The site on this target, an HTH hxlR-type domain-containing protein from Actinomycetes, posed a problem of mixed chemistry. Its helices presented charged and polar side chains, which are costly to strip of water, while a strand and a proline-rich loop offered nonpolar surface. A binder had to accommodate both with a single face.

Target sequence: MFPNSYPEDVTETQPPLQACSHTETVFGLLGKRWTGLLIDLLLQRPARFNELHAALPTLSKRVLSERLTELQGIGLVERDVDSGPPITATYRLTARGRGLGPAMDALRIWAGAPTDAEGRPIPPHAHTDQPTDPLGSRDEKLDTEQIDA

The starting design was a helical minibinder of 94 residues: NEEEELEEKFYYFLQRMSDFEDEEIKNGNKLDKEIFEKEKELYREVFKALGKDDLFKELEEAVKESDEDAFDKYYDIMWTIVDAYEDRAEEKQQ

Computed backbone of the complex, before any changes:
């Protein structure tokens, strides 16, 4: 449960702030540009390289290739090559990579993603008629009283 | 036959492409000219089979130059070939 407000007073009796090593691990892993978006796309379904590129067209193919190779190297993504014919190469999340699903859902809900009756975020493809700038519509609601930046 | 030859060469093309990317990252994001030269004939044959001889010439130039723009050009060309193969395969199934 996140606090709704800061403690009323910061005194000499309060413990010093400590960086959480698990938080450092998470953002060392996900803090690279594009990594979180790629994982979120692959949580929707496995995809070919050019499908991922079409979803993120401002990401160069070099950087996309590099990120996918890095995600494979740390065990979050795997590349499945079906020897065909036709030969296809598909990227998918590993079980470890899929384990990030609930965390990504929580982040999307925090960011304003619509939810179903059970409070789960609706996948982006189920609401894809929206503008491609979801952060723009959120500006009016980003400053909730409890998440004051 | 020519179709079976393309399928076999493209399978190895994907494997060598993946190996090249792994080595680039391991060696500090450097286009390895020695690895390219070893795989060059396989790449040329795949480009030719897909009608992309001009792009192969651009690929060779990118490896030779090896600057930051060359990295982007190299990967754009290589993934364009993958896209060309996939488009061709998709059209044949329709």
């Amino acid at each position: 449960m996140f606090p709704n407000s800061y403690p009323e007073d910061v005194t000499e009796t309060q413990p010093p702030l400590q960086a959480c090593s698990h938080t450092e691990t998470v953002f060392g892993l996900l803090g690279k540009r594009w990594t979180g978006l790629l994982i979120d796309l692959l949580l929707q379904r496995p995809a070919r390289f050019n499908e991922l590129h079409a979803a993120l067209p401002t990401l160069s193919k070099r950087v996309l290739s590099e990120r996918l190779t890095e995600l494979q190297g740390i065990g979050l993504v795997e590349r499945d090559v079906d020897s065909g014919p036709p030969i296809t190469a598909t990227y998918r999340l590993t079980a470890r990579g899929r384990g990030l699903g609930p965390a990504m859902d929580a982040l999307r809900i925090w960011a304003g993603a619509p939810t179903d009756a059970e409070g789960r975020p609706i996948p982006p493809h189920a609401h894809t008629d929206q503008p491609t700038d979801p952060l723009g519509s959120r500006d009016e609601k980003l400053d909730t009283e409890q998440i004051d930046a | 036959n020519e179709e079976e030859e393309l399928e076999e060469k493209f399978y190895y093309f994907l494997q060598r492409m993946s190996d090249f990317e792994d080595e680039e990252i391991k060696n500090g994001n450097k286009l390895d000219k020695e690895i390219f030269e070893k795989e060059k004939e396989l790449y040329r044959e795949v480009f030719k089979a897909l009608g992309k001889d001009d792009l192969f010439k651009e690929l060779e130039e990118a490896v030779k130059e090896s600057d930051e723009d060359a990295f982007d050009k190299y990967y754009d060309i290589m993934w364009t070939i993958v896209d060309a193969y996939e488009d061709r395969a998709e059209e044949k199934q329709q």

At the outset, the binder's helix 1 lay against target Val81, Ser83, Pro85 and Ile87 and reached across to Ser65, Glu66 and Thr69. Its helix 4 ran from target Arg62 and Lys61, past Phe49 and Arg48, to Pro86. Each mutant was compared with its parent, the best design up to that point. All structures and binding effects here were predicted by computation, and none was measured.

## Mutant 1: positions 76 and 89

Aspartate 76 to serine came with alanine 89 to phenylalanine, and the modelled interface deteriorated sharply. In the parent, Asp76 formed a salt bridge with target Lys61, and Ala89 rested on target Pro86. The mutant could not be placed reliably. Lost charge pairing or crowding at the proline could have been responsible, but the effects were not separated.

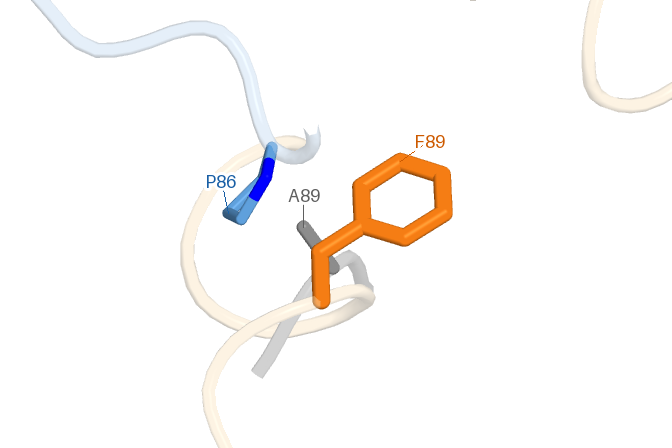
Alanine 89 to phenylalanine beside target Pro86, with the old side chain gray, the new one orange and the target blue. The close-ups each come from a single predicted structure, whose polar contacts are dashed; the description keeps to bonds found in a majority of the models.

## Mutant 2: position 86

With glutamate 86 to phenylalanine, the modelled interface became far worse. Glu86, on the binder's helix 4, had lain against target Arg48 and paired with its positive charge. No trustworthy pose emerged for the mutant, suggesting that a neutral ring was no substitute for the carboxylate.

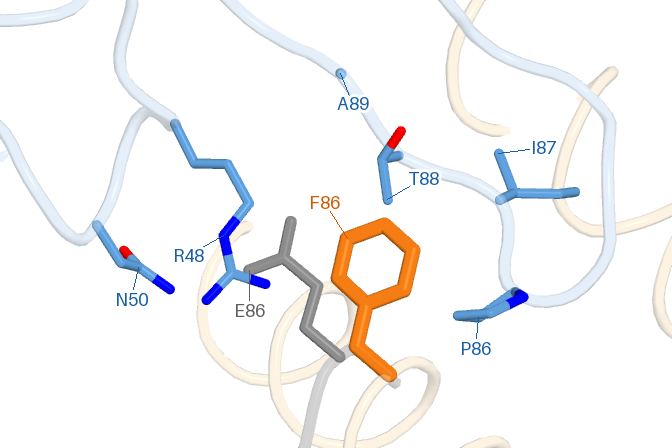
Glutamate 86 to phenylalanine, with target residues including Arg48, Asn50 and Ile87.

## Mutant 3: positions 14 and 79

Leucine 14 to isoleucine and tryptophan 79 to phenylalanine together made the modelled interface deteriorate. Binder Leu14 had only grazed target Arg79, Val81, Ile87 and Ala89, whereas Ile14 made a backbone hydrogen bond to that arginine. Binder Phe79 kept the tryptophan's contacts with target Phe49 and Lys61. The smaller ring may have covered them less fully, although the β-branched isoleucine could also have suited helix 1 poorly.

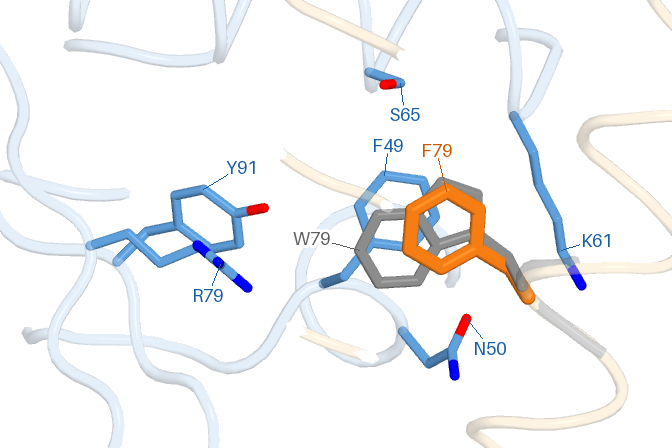
Tryptophan 79 to phenylalanine, with target residues including Phe49, Lys61 and Ser65.

## Mutant 4: positions 83 and 85

After aspartate 83 to glutamine and tyrosine 85 to asparagine, the modelled interface was poorer. Binder Gln83 stayed against target Asn50 and added a hydrogen bond. Binder Asn85, however, scarcely reached target Ile87, where the tyrosine had supplied both packing and a hydrogen bond to the backbone. Elsewhere, binder Glu7 shifted from target Pro85 to Ile87, and binder Glu24 approached the like charge of target Glu66. Losing the tyrosine seemed the likelier cause, though that edit was not isolated.

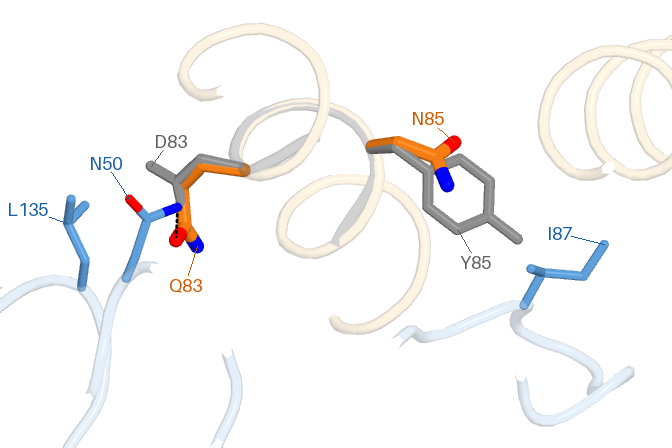
Aspartate 83 to glutamine and tyrosine 85 to asparagine near target Asn50, Ile87 and Leu135, with the old binder laid onto the new pose.

## Mutant 5: position 68

Glutamate 68 to tyrosine caused a large deterioration in the modelled interface. From a binder loop, Glu68 had made a salt bridge to target Arg62. Tyrosine removed that charge and added bulk, and with the mutant's placement uncertain, either change could have mattered.

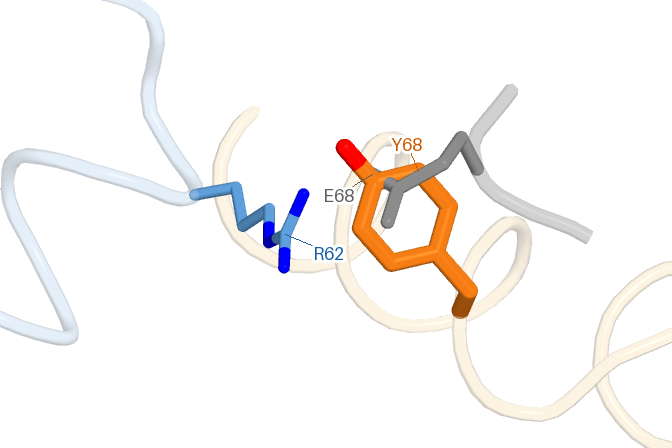
Glutamate 68 to tyrosine near target Arg62, with the mutant superposed on the parent's pose.

## Mutant 6: position 89

Alanine 89 to isoleucine left the modelled interface much worse. Binder Ile89 still touched target Pro86, and binder Asp72 came against target Arg62, but binder Glu86 lost its salt bridge to target Arg48 and binder Glu7 left target Pro85. A side chain branching so close to the backbone may have nudged the binder out of register.

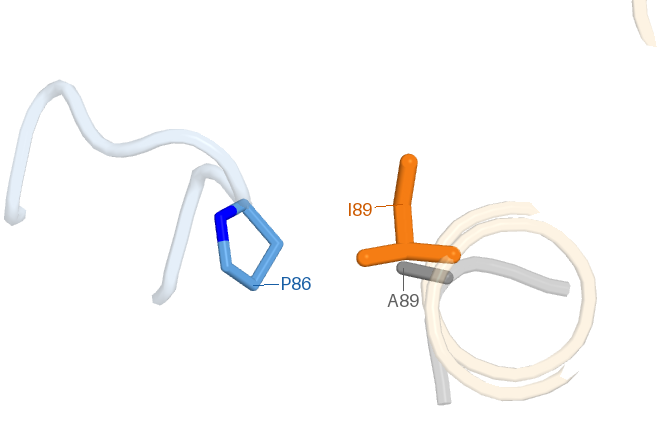
Alanine 89 to isoleucine beside target Pro86.

## Mutant 7: position 86

The edit was glutamate 86 to proline, and the modelled interface deteriorated severely. Proline could not reproduce the salt bridge with target Arg48 and, lacking an amide hydrogen, probably disturbed the binder's helix 4 as well. There was no dependable pose in which to check this.

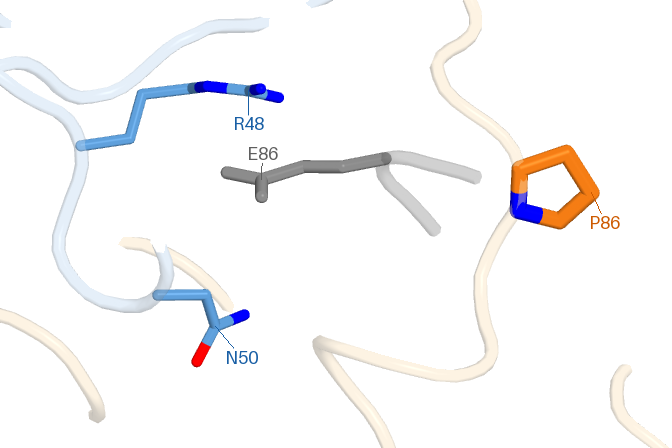
Glutamate 86 to proline near target Arg48 and Asn50, with the mutant laid onto the parent's pose.

## Mutant 8: position 7

Changing glutamate 7 to tyrosine set the modelled interface back a long way. Glu7, early in the binder's helix 1, had leaned on target Pro85, and the mutant found no convincing position. Aromatic rings often stack well on proline, so that contact alone did not explain the result.

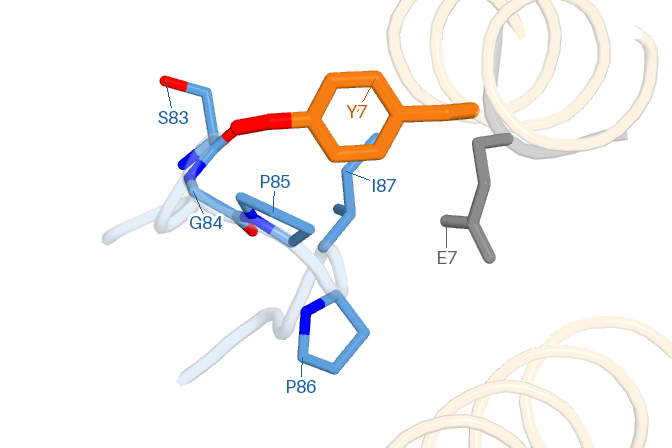
Glutamate 7 to tyrosine beside the target loop from Ser83 to Ile87.

## Mutant 9: position 79

Tryptophan 79 to leucine brought a steep deterioration of the modelled interface. The binder's indole had lain against target Phe49 and Lys61, and without it the complex was poorly defined. A broad, flat ring can cover both a phenyl group and a lysine's methylenes, which leucine was probably too small to do.

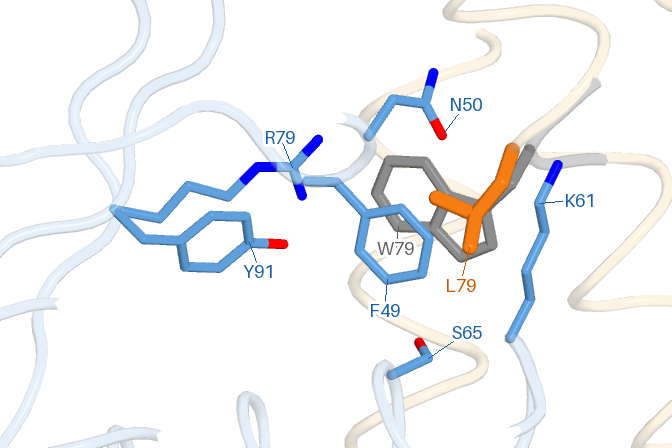
Tryptophan 79 to leucine near target Phe49, Lys61 and their neighbours, with the mutant superposed on the parent's pose.

## Mutant 10: positions 14 and 76

When leucine 14 to tryptophan was combined with aspartate 76 to tryptophan, the modelled interface deteriorated greatly. Binder Leu14 had sat lightly beside target Arg79 and Val81, perhaps without room for an indole, while the second edit removed the salt bridge to target Lys61. No reliable pose was available to distinguish these explanations.

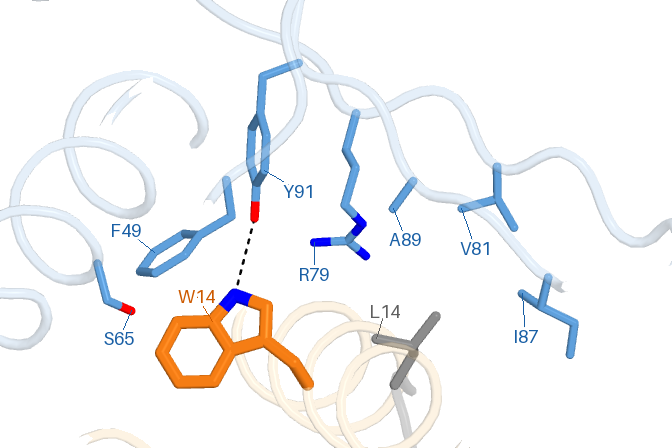
Leucine 14 to tryptophan, with target residues including Arg79, Val81, Ile87 and Ala89.

## Mutant 11: positions 7 and 85

Glutamate 7 to alanine and tyrosine 85 to arginine gave a far poorer modelled interface. Both original binder residues had touched the same target loop, Glu7 at Pro85 and Tyr85 at Ile87. The mutant's position was unresolved, plausibly because it covered that loop less well, but neither edit could be blamed alone.

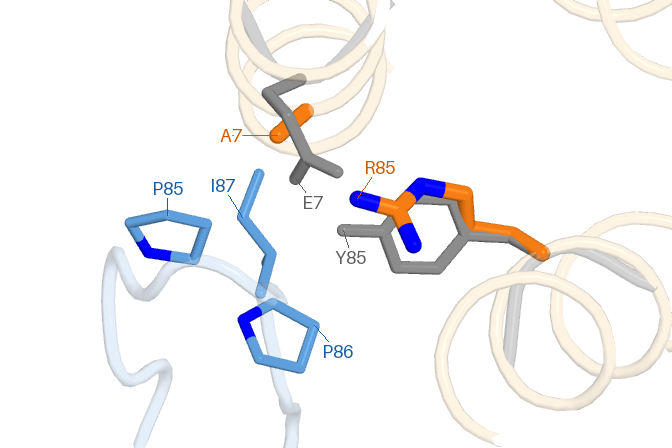
Tyrosine 85 to arginine and glutamate 7 to alanine near target Pro85, Pro86 and Ile87, with the mutant laid onto the parent's pose.

## Mutant 12: positions 86 and 93

Glutamate 86 to glycine was paired with glutamine 93 to tryptophan, and the modelled interface again deteriorated heavily. Binder Gln93 had touched target Pro86, but the prediction was too uncertain to show what tryptophan did there. Glycine, like the other replacements for binder Glu86, removed the acid facing target Arg48, which pointed to a shared cause.

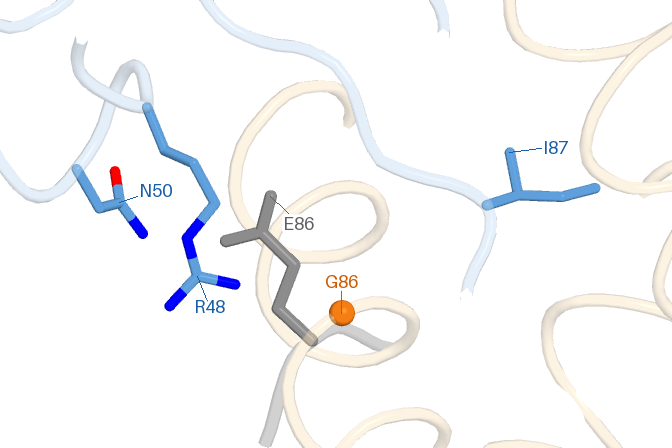
Glutamate 86 to glycine, with target Arg48, Asn50 and Ile87.

## Mutant 13: position 71

With phenylalanine 71 to leucine, the modelled interface improved, and this mutant became the parent. Leu71, near the start of helix 4, lay against target Arg62 as the ring had. Binder Trp79 gained a hydrogen bond to target Ser65, while binder Tyr75 lost contact with that serine. The smaller, more flexible leucine may have let the helix settle differently. Binder Glu68 also gave up its salt bridge to target Arg62, so loss of that bridge was probably not the whole explanation for mutant 5.

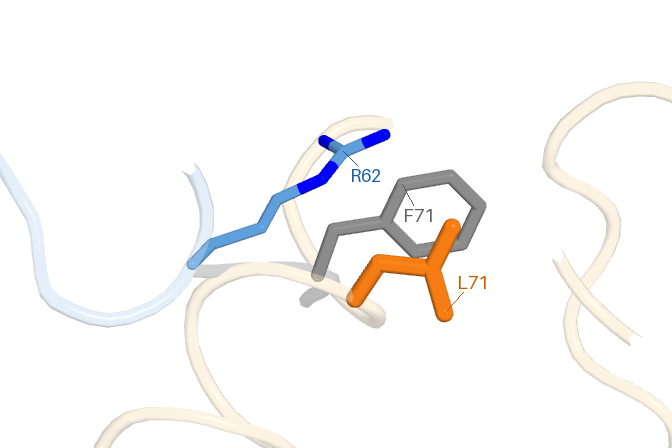
Phenylalanine 71 to leucine beside target Arg62.

## Mutant 14: positions 22 and 25

Aspartate 22 to lysine and isoleucine 25 to valine improved the modelled interface, and both were carried forward. On the binder's helix 1, Lys22 only brushed target Thr69, as the aspartate had, and Val25 kept the contacts with target Glu66 and Thr69.

The differences lay elsewhere. Binder Asp72 met target Arg62, and binder Glu24 came against target Glu66 despite their like charges. Binder Tyr11 left target Ile87, and binder Glu21 lost its packing on target Ser65 and its hydrogen bond to the backbone of target Glu66. A less negative helix may have suited this acidic patch, but the contacts gave no clear explanation and credited neither edit individually.

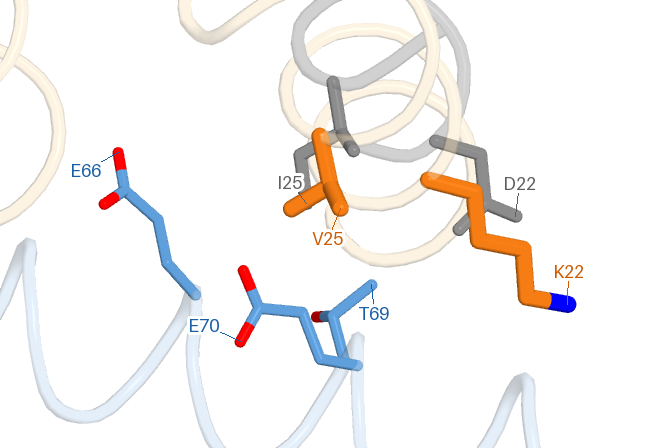
Isoleucine 25 to valine and aspartate 22 to lysine, with target Glu66, Thr69 and Glu70.

## Mutant 15: position 11

Tyrosine 11 to valine left the modelled interface about the same, so the parent was kept. Binder Tyr11 had covered target Val81 and Ser83, whereas Val11 met target Ile87. Binder Gln93 picked up target Pro86, and binder Leu14 lost the backbone hydrogen bond that it made to target Arg79 in this parent. The gains and losses apparently balanced.

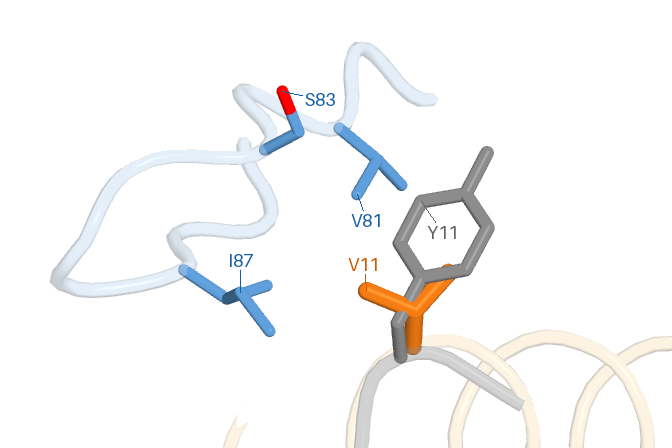
Tyrosine 11 to valine, with target Val81, Ser83 and Ile87.

## Mutant 16: position 89

Alanine 89 to glutamine made little difference to the modelled interface and was not retained. Binder Gln89 stayed on target Pro86, while binder Tyr85 lost its contact with that proline. The contrast with isoleucine suggested that branching near the backbone mattered more than length, although the two edits had different parents.

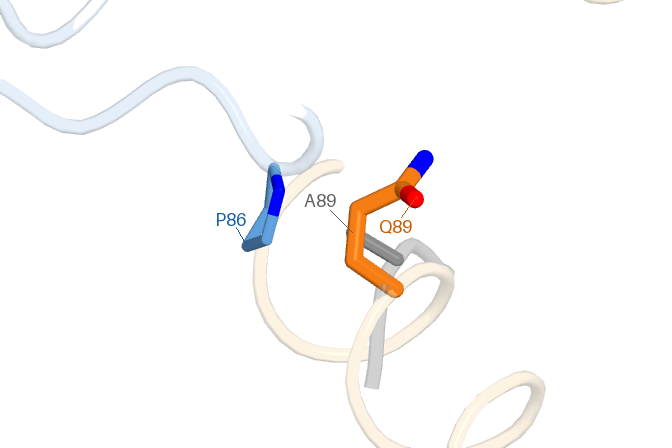
Alanine 89 to glutamine beside target Pro86.

## Mutant 17: position 15

After glutamine 15 to leucine, the modelled interface held roughly steady and the parent stood. Neither side chain made a persistent contact from helix 1 to the target, which probably explained the indifference. At target Arg79, a salt bridge from binder Glu21 appeared as the backbone hydrogen bond from binder Leu14 disappeared.

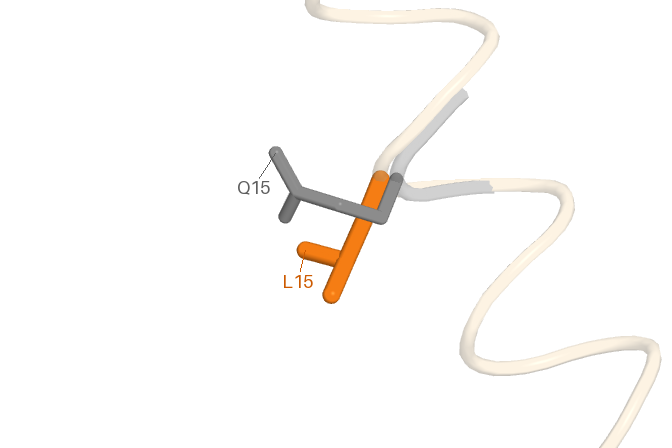
Glutamine 15 to leucine, with no target residue close enough to be drawn.

## The resulting design

The best design was mutant 14, carrying phenylalanine 71 to leucine, aspartate 22 to lysine and isoleucine 25 to valine. Its interface was predicted with confidence and was greatly improved over the start.

Final sequence: NEEEELEEKFYYFLQRMSDFEKEEVKNGNKLDKEIFEKEKELYREVFKALGKDDLFKELEEAVKESDEDALDKYYDIMWTIVDAYEDRAEEKQQ

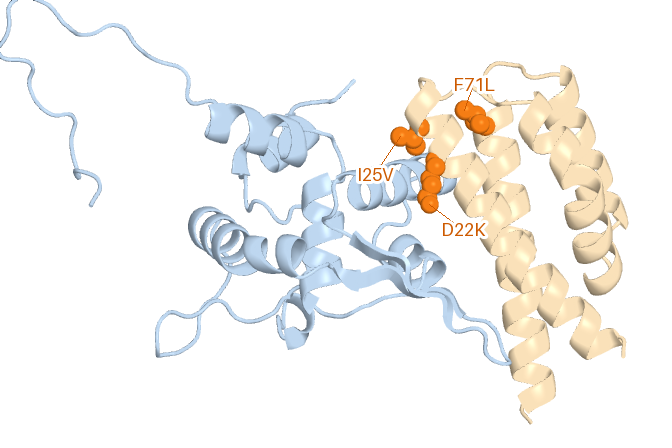
The whole final complex, with the target pale blue, the binder pale orange and side chains that differ from the start as orange spheres.

The predictions favored an interface carried largely by the binder's helix 4. The clearest preferences were a large aromatic at position 79, against target Phe49 and Lys61, and glutamate at 86, opposite target Arg48. Tyrosine at 85 covered target Pro86 and Ile87 and hydrogen-bonded to the latter's backbone, though it was only changed in paired edits. Binder Asp83 hydrogen-bonded to target Asn50. Binder Leu71, Asp72 and Tyr75 surrounded target Arg62, with leucine preferred to phenylalanine and the aspartate supplying a salt bridge.

On helix 1, the favored design kept Glu7 against target Pro85 and Phe10 against target Ile87, and combined Lys22 with Val25 near target Thr69. Binder Asn29, in a loop, added a hydrogen bond to target Glu66. Binder positions 11 and 15 tolerated the replacements tried, and position 89 accepted alanine or glutamine. The predictions argued against shrinking binder Trp79, removing the acid at 86, putting isoleucine at 89, or introducing tyrosine at 7 or 68.